Tuning a minibinder against molybdopterin synthase

The target is the molybdopterin synthase catalytic subunit from Spiribacter.

Target sequence: MTERVDAAAIDLDQLFDDTASADAGAVVVFGGTVRRHHAGQSVTDIEYSAYAPLAERALATVESEALSRFDIISCAIRHRTGRLAVGELSVVVVVRAAHRAEAFDAARFAIDRLKATAPVWKRETYADGSQVYQQGETLPGAGESVE

Starting binder, 75 residues: SAREELEALKREAPSLNIPVFDGPSETQYEAEIALPNDDGYDPEAFRRFRRYVKRLFAVVRRVPQEELAEDLASQ

Folding the sequences together gives this model.
Amino acid sequence: MTERVDAAAIDLDQLFDDTASADAGAVVVFGGTVRRHHAGQSVTDIEYSAYAPLAERALATVESEALSRFDIISCAIRHRTGRLAVGELSVVVVVRAAHRAEAFDAARFAIDRLKATAPVWKRETYADGSQVYQQGETLPGAGESVE
Amino acid sequence: SAREELEALKREAPSLNIPVFDGPSETQYEAEIALPNDDGYDPEAFRRFRRYVKRLFAVVRRVPQEELAEDLASQ
Repeated sequence: MTERVDAAAIDLDQLFDDTASADAGAVVVFGGTVRRHHAGQSVTDIEYSAYAPLAERALATVESEALSRFDIISCAIRHRTGRLAVGELSVVVVVRAAHRAEAFDAARFAIDRLKATAPVWKRETYADGSQVYQQGETLPGAGESVE
Repeated sequence: SAREELEALKREAPSLNIPVFDGPSETQYEAEIALPNDDGYDPEAFRRFRRYVKRLFAVVRRVPQEELAEDLASQ
């Protein structure tokens, strides 16, 4: 019953409830949504694909790394797979901490790390029905976007 | 429009003590939203924060949908 990588819409209320702590005065939320790509064509949807067991483990590793490197209470990452319309929420990171400085630092670490290491691929569908796979600076396979 | 609502919502954030930072991305709208309460847990501040985050992403969802529809209608 894994929730880090899932085709279902990200439930922000559940995520806030799952990370709740009376010790955490500071909260940072990073959210990424599907944008319309503008390279001369209108994008109508994006499909995220992943090998779920590997992607789940990569995200759990990022959460564990954040907890070990920063004085924070929790770090929770959720990423959608499957077909998303433009505007839909594809990824969320929530960090809870006693103090804002650690929360900001940990959230930015988690975002950068998950973009660099999570094995999630993106396929864009354009208004004319054509499709393009994205590599490089979009969430590519592990280790290839470290530039 | 949803774009106008987004800009109004971002202008509201400082008065609620909720900083919002946009990240540029060709394929993703990215936002970082914080409740920087160093004085300890404040349940009312957290309730306002939850409500604001949900409002923000509800509006953010509509922006590219309205802009795509506008582009297609102009062809």

All structures here are computer models, and every effect on binding is predicted from them rather than measured.

1. Problem: What does I33R do in the binder's second strand? Solution: It brings a large predicted loss, so the starting design remains the running best. I33 pairs backbone to backbone with target V29, whereas the mutant cannot be placed reliably on the target. A long, charged side chain may be hard to accommodate along this hydrophobic target strand.

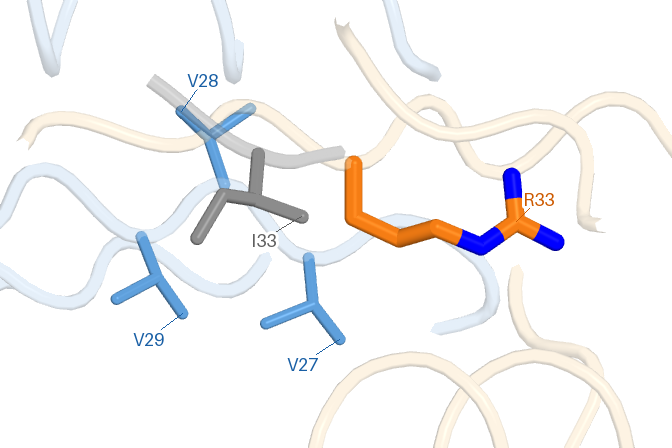
I33R laid onto the earlier pose near target V27, V28 and V29, with the old side chain gray, the new one orange and target residues blue. Each close-up shows one of several predicted models, with close polar atoms joined by dashes; the discussion ignores those that don't recur across predictions.

2. Problem: How does the loop charge reversal E30R fare? Solution: Predicted binding is essentially unchanged, and the mutation is not kept. E30 rests against target F30 and forms a salt bridge with target K115. Arginine retains only the packing, which suggests that the salt bridge contributes little.

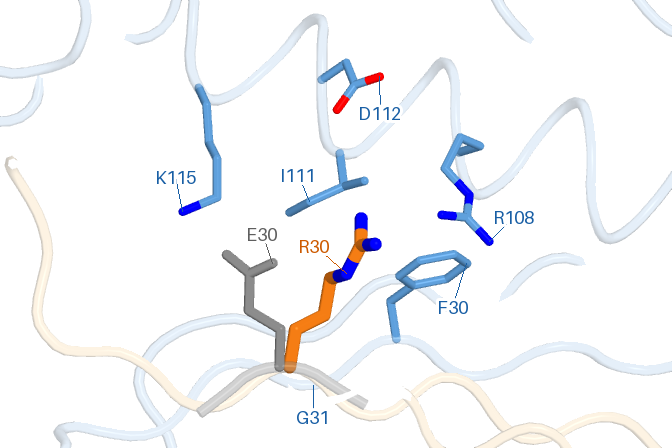
E30R with target F30 and K115 among the surrounding residues.

3. Problem: What comes of Q28E and Y29D in the same loop? Solution: The pair produces a large predicted loss and is dropped. E28 keeps the glutamine's hydrogen bond to target S90 and adds bonds to Y48 and K115, but no longer packs on G32. D29 keeps the backbone pairing with target T33 and replaces tyrosine's packing on R35 with a salt bridge. The new polar contacts may not repay the lost packing and the cost of stripping water from charged groups.

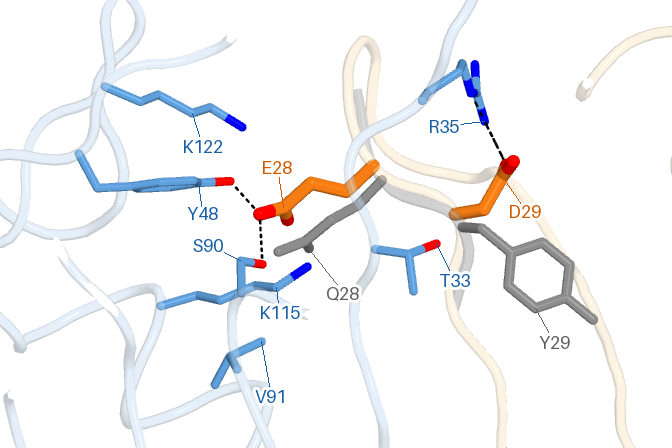
Q28E and Y29D with target T33, R35, Y48, S90 and K115.

4. Problem: What about E32R in the second strand, N37Q in the following loop and R61S in the second helix? Solution: This mutant shows a predicted loss and is set aside. E32 forms a salt bridge with target R108, while R32 puts a positive charge near it. Q37 gains a backbone bond to target G25, and S61 still touches target G87 but lacks arginine's salt bridge to E88. Repulsion at position 32 is a plausible cause, though it is not tested alone.

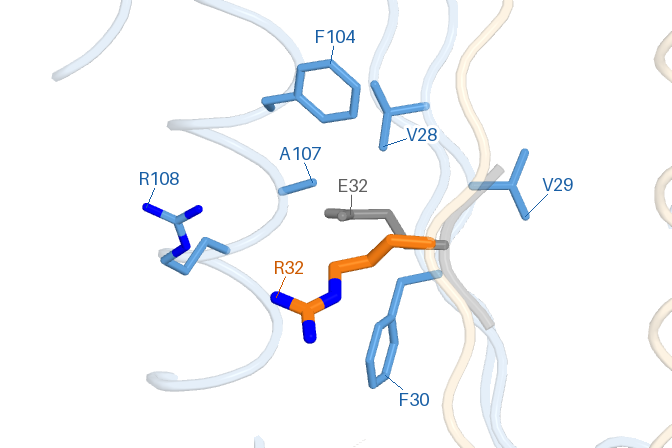
E32R near target V28, F30, F104 and R108.

5. Problem: How does V53F play out in the second helix? Solution: The prediction is a loss, so valine stays. V53 touches target F16, and phenylalanine also reaches L12 and V29. However, binder F57 loses contact with target G31, and binder V60 with target T33. The larger ring may push the helix out of its close fit.

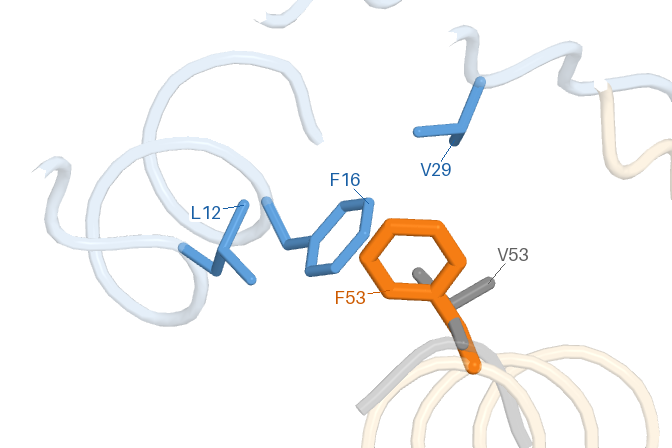
V53F beside target L12, F16 and V29.

6. Problem: What happens with I33L in the strand plus F57Y and R61K in the second helix? Solution: A large predicted loss rules this mutant out. In the running best, I33 pairs with target V29, F57 lies against G31, T33 and L89, and R61 forms a salt bridge with E88. The mutant has no dependable modelled pose, so these seemingly conservative mutations cannot be assessed separately.

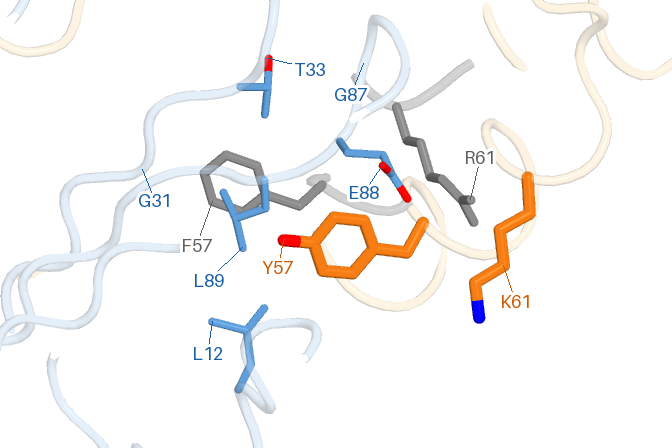
F57Y and R61K laid onto the earlier pose near target G31, T33, E88 and L89.

7. Problem: Where do the strand mutation L35I and the helix mutation R61D lead? Solution: They lead to a large predicted loss, and neither is kept. L35 pairs with the backbone of target V27, and R61 complements target E88. The mutant's position on the target is uncertain. Aspartate could repel E88, or isoleucine's branching could disturb the fit of the strand.

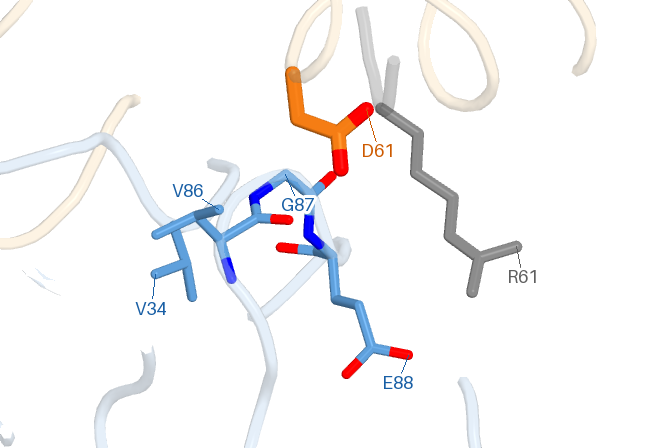
R61D laid onto the earlier pose near target V86, G87 and E88.

8. Problem: What is the effect of R50N in the second helix? Solution: This mutation alone causes a large predicted loss and is discarded. R50 forms salt bridges with target D13 and D17, bonds to the D13 backbone and leans on F16. With asparagine, no convincing pose emerges. A short, neutral side chain probably cannot replace arginine's reach and charge on this acidic helix.

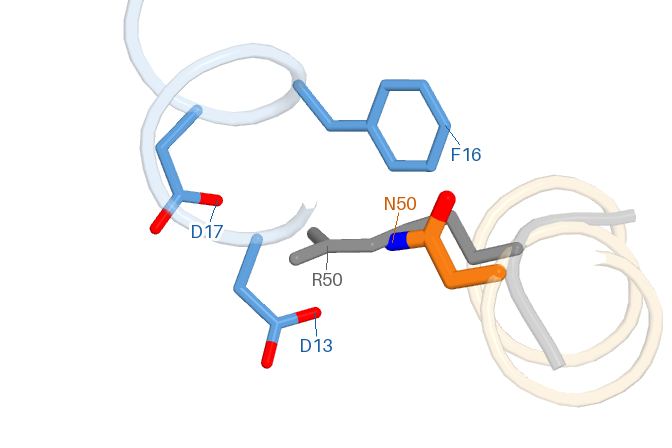
R50N opposite target D13, F16 and D17.

9. Problem: How does the binder respond to T27D in the loop with P64A and D71E in the second helix? Solution: The result is a predicted gain, and this mutant becomes the running best. T27 only grazes the target, whereas D27 bonds to the backbone of R35 and forms a salt bridge with K122, despite the nearby E124. The longer E71 keeps the salt bridge to target R36 and adds a hydrogen bond to S42. A64 makes less contact with target V86 and G87 than proline does, but might favor the helix. Elsewhere, binder E67 engages target R36, and binder R61 loses its salt bridge. No single mutation can take the credit.

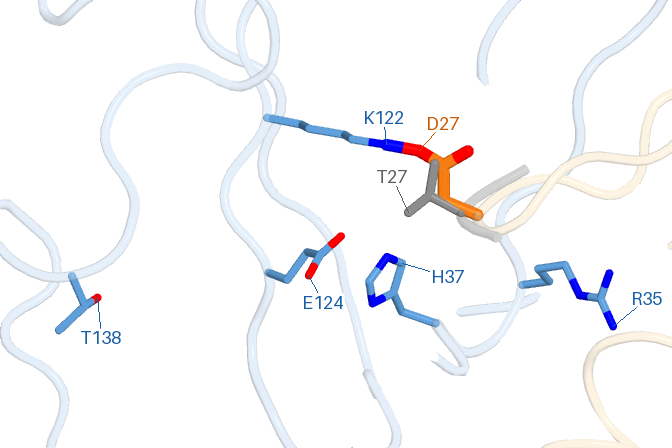
T27D near target R35, H37, K122 and E124.

10. Problem: What follows from L35D in the strand with F46P and V60A in the second helix? Solution: Predicted binding suffers a large loss, and the running best stands. The binder shifts, with D35 contacting target H99 in place of V27. P46 gives up phenylalanine's packing on target F16, V27 and R96, and A60 no longer reaches target T33. Removing hydrophobic surface while putting proline in a helix likely undermines the original fit.

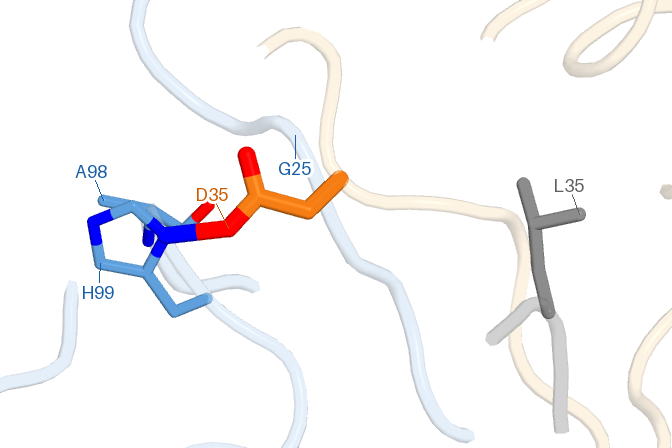
L35D near target G25, A98 and H99, with the old binder laid onto the new pose.

11. Problem: What do E30D and E32T do where the loop meets the strand? Solution: Together they give a predicted gain and are carried forward. D30 lacks the salt bridge to target K115, but packs on F30 and G32 and bonds to the T33 backbone. T32 only brushes the target, giving up the salt bridge to R108. The shorter aspartate may seat the loop better, and threonine generally suits strands, but their contributions are not separated.

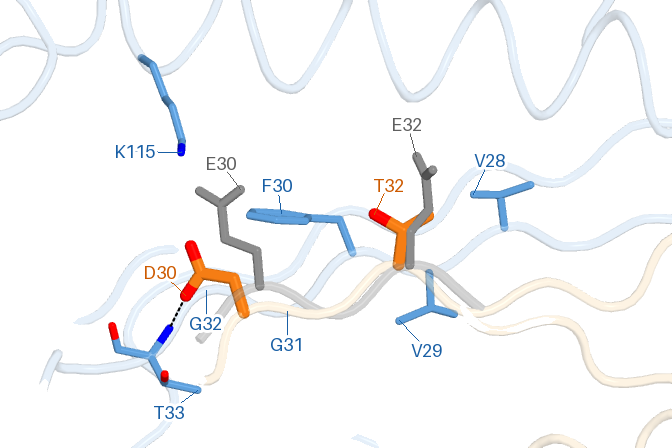
E30D and E32T along target V28 to T33, with K115 also shown.

12. Problem: How do R50D and E67I fare in the second helix? Solution: A predicted loss leaves the running best in place. D50 still touches target F16 but loses the salt bridges to D13 and D17, while I67 loses glutamate's hold on target R36. Both remove complementary charges, which probably explains the result. The contacts do not reveal why this loss is milder than that of R50N, which was made in an earlier design.

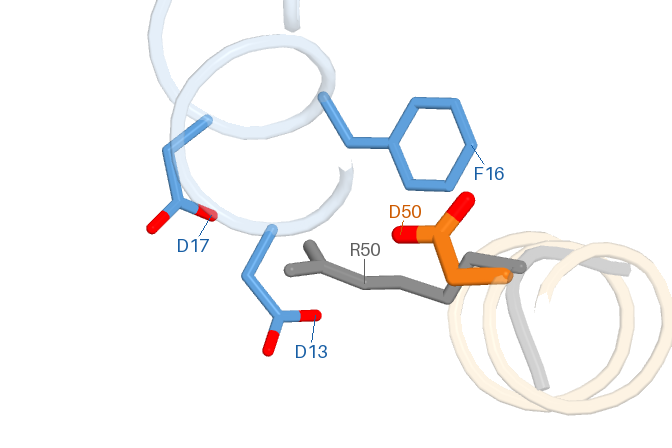
R50D facing target D13, F16 and D17.

13. Problem: What about T32I in the strand with K54H in the second helix? Solution: The prediction is a tie, so neither is adopted. I32 packs on target F30 and I111, which is more contact than threonine makes. H54 stays against target L12 but trades lysine's salt bridge with D13 for a hydrogen bond. The effects may cancel, or both may be small.

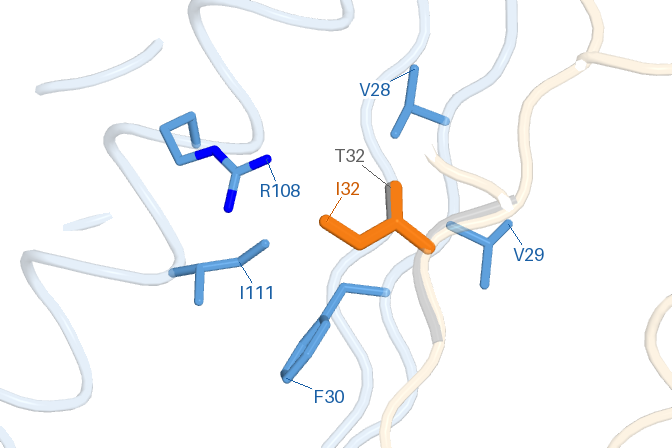
T32I near target V28, F30, R108 and I111.

14. Problem: What does L56F do in the second helix? Solution: It yields a predicted gain and joins the running best. Neither leucine nor phenylalanine touches the target consistently here, although binder Y41 picks up contact with target A24. The contacts do not really explain the gain, and better packing within the binder is only a possibility.

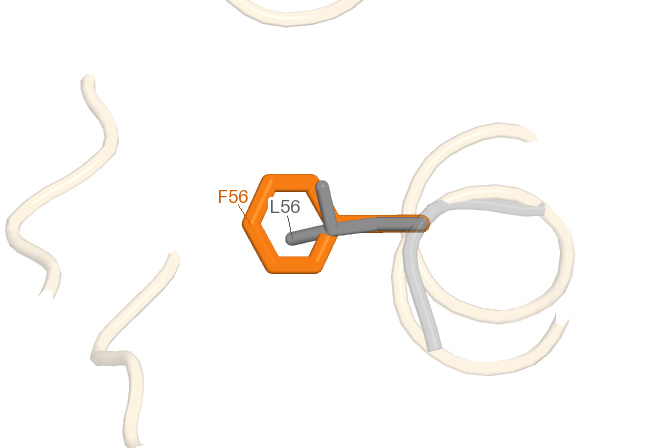
L56F, with no target residue close enough to draw.

15. Problem: How does D22V fare in the first strand? Solution: Predicted binding holds steady, and the mutation is left out. Neither side chain has a lasting contact with the target. Binder Y29 gains a backbone hydrogen bond to target T33, without evident benefit.

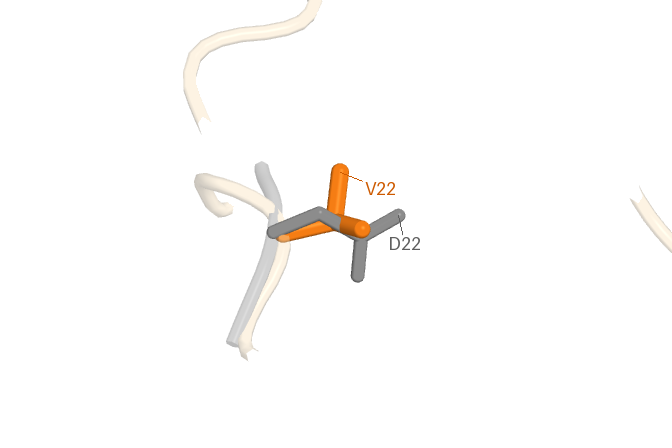
D22V, with no target residue within drawing range.

16. Problem: What results from E26L in the loop with F57K and A64V in the second helix? Solution: The mutant takes a large predicted loss and is not retained. L26 loses a faint contact with target R36, while V64 adds G87 to alanine's contact with target V86. K57 still reaches target L89 but abandons G31 and T33. Replacing a flat hydrophobic ring with a flexible charge is a likely cause, though the other mutations may contribute.

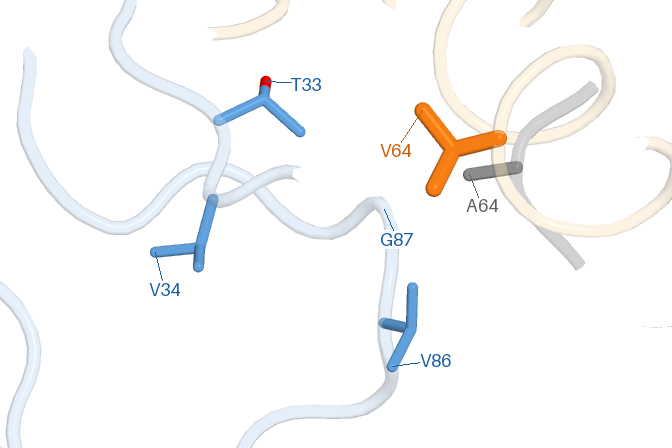
A64V near target T33, V34, V86 and G87.

17. Problem: What does the charge reversal R51E do in the second helix? Solution: It makes no appreciable predicted difference, so arginine stays. R51 has no regular partner on the target. Glutamate brings a like charge near target D13, apparently at little cost, perhaps because it remains exposed to water.

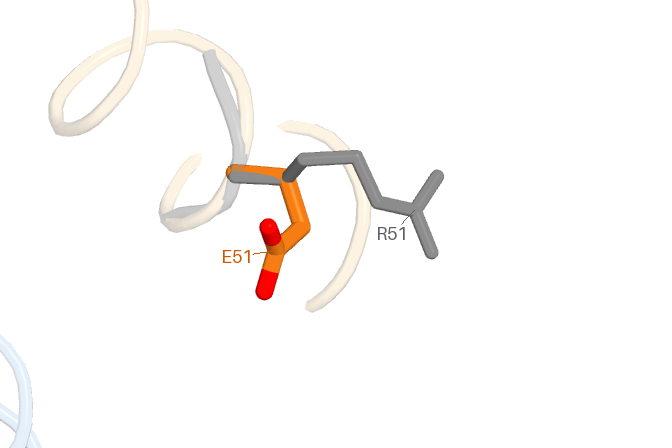
R51E, with no target residue near enough to show.

18. Problem: What happens with E12L in the first helix? Solution: The predicted outcome is neutral, and the running best is unchanged. Neither residue engages the target. Binder D27 loses a hydrogen bond to target H37 without a noticeable penalty.

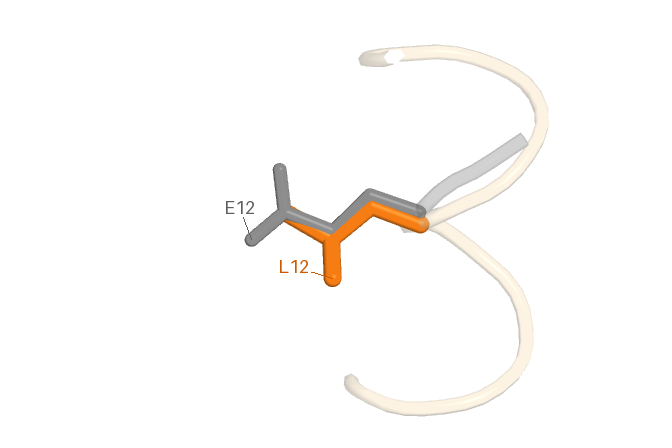
E12L, with no target residue close enough to appear.

The best design overall is mutant 14, carrying T27D, E30D, E32T, L56F, P64A and D71E. It has a confidently modelled interface and a large predicted gain over the start.

Final sequence: SAREELEALKREAPSLNIPVFDGPSEDQYDATIALPNDDGYDPEAFRRFRRYVKRFFAVVRRVAQEELAEELASQ

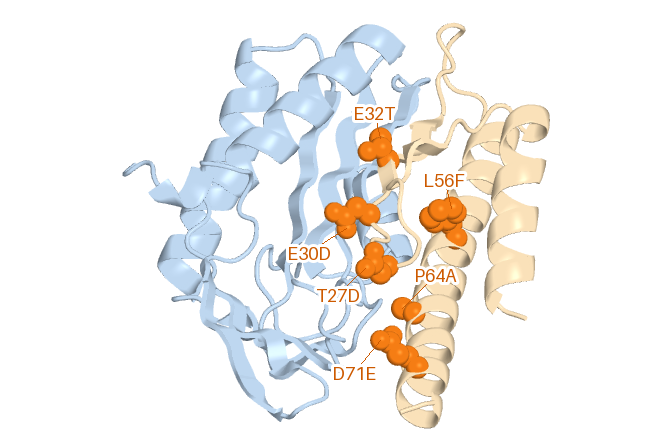
The final complex, with the target pale blue, the binder pale orange and the mutated side chains as orange spheres.

So what does this target want? The predictions favor a binder strand whose A31, I33 and L35 pair with the backbone of target G31, V29 and V27, with isoleucine and leucine left in place. Beside it, they favor a helix with hydrophobic side chains of the right size: binder F46, F49 and the compact V53 around target F16, and F57 against target G31, T33 and L89. Phenylalanine is also favored at binder position 56, without directly contacting the target.

Around this core, the models favor complementary charges. Binder R50 meets target D13 and D17, with support from the more replaceable K54. Acidic side chains sit opposite the target's arginines, with binder D38 at R100 and binder E67 and E71 at R36. The favored loop has aspartates at positions 27 and 30 bonding to the target backbone, followed by an uncharged residue at 32.

The predictions argue against arginine at binder position 33, extra bulk at 53, replacing R50, and making 28 and 29 acidic together. More tentatively, since these come from combined mutations, they disfavor a positive charge at 32, a negative one at 35 or 61, and losing phenylalanine at 46 or 57. Extra salt bridges alone do not ensure a predicted gain, and the models appear to reward them only when the underlying fit is preserved.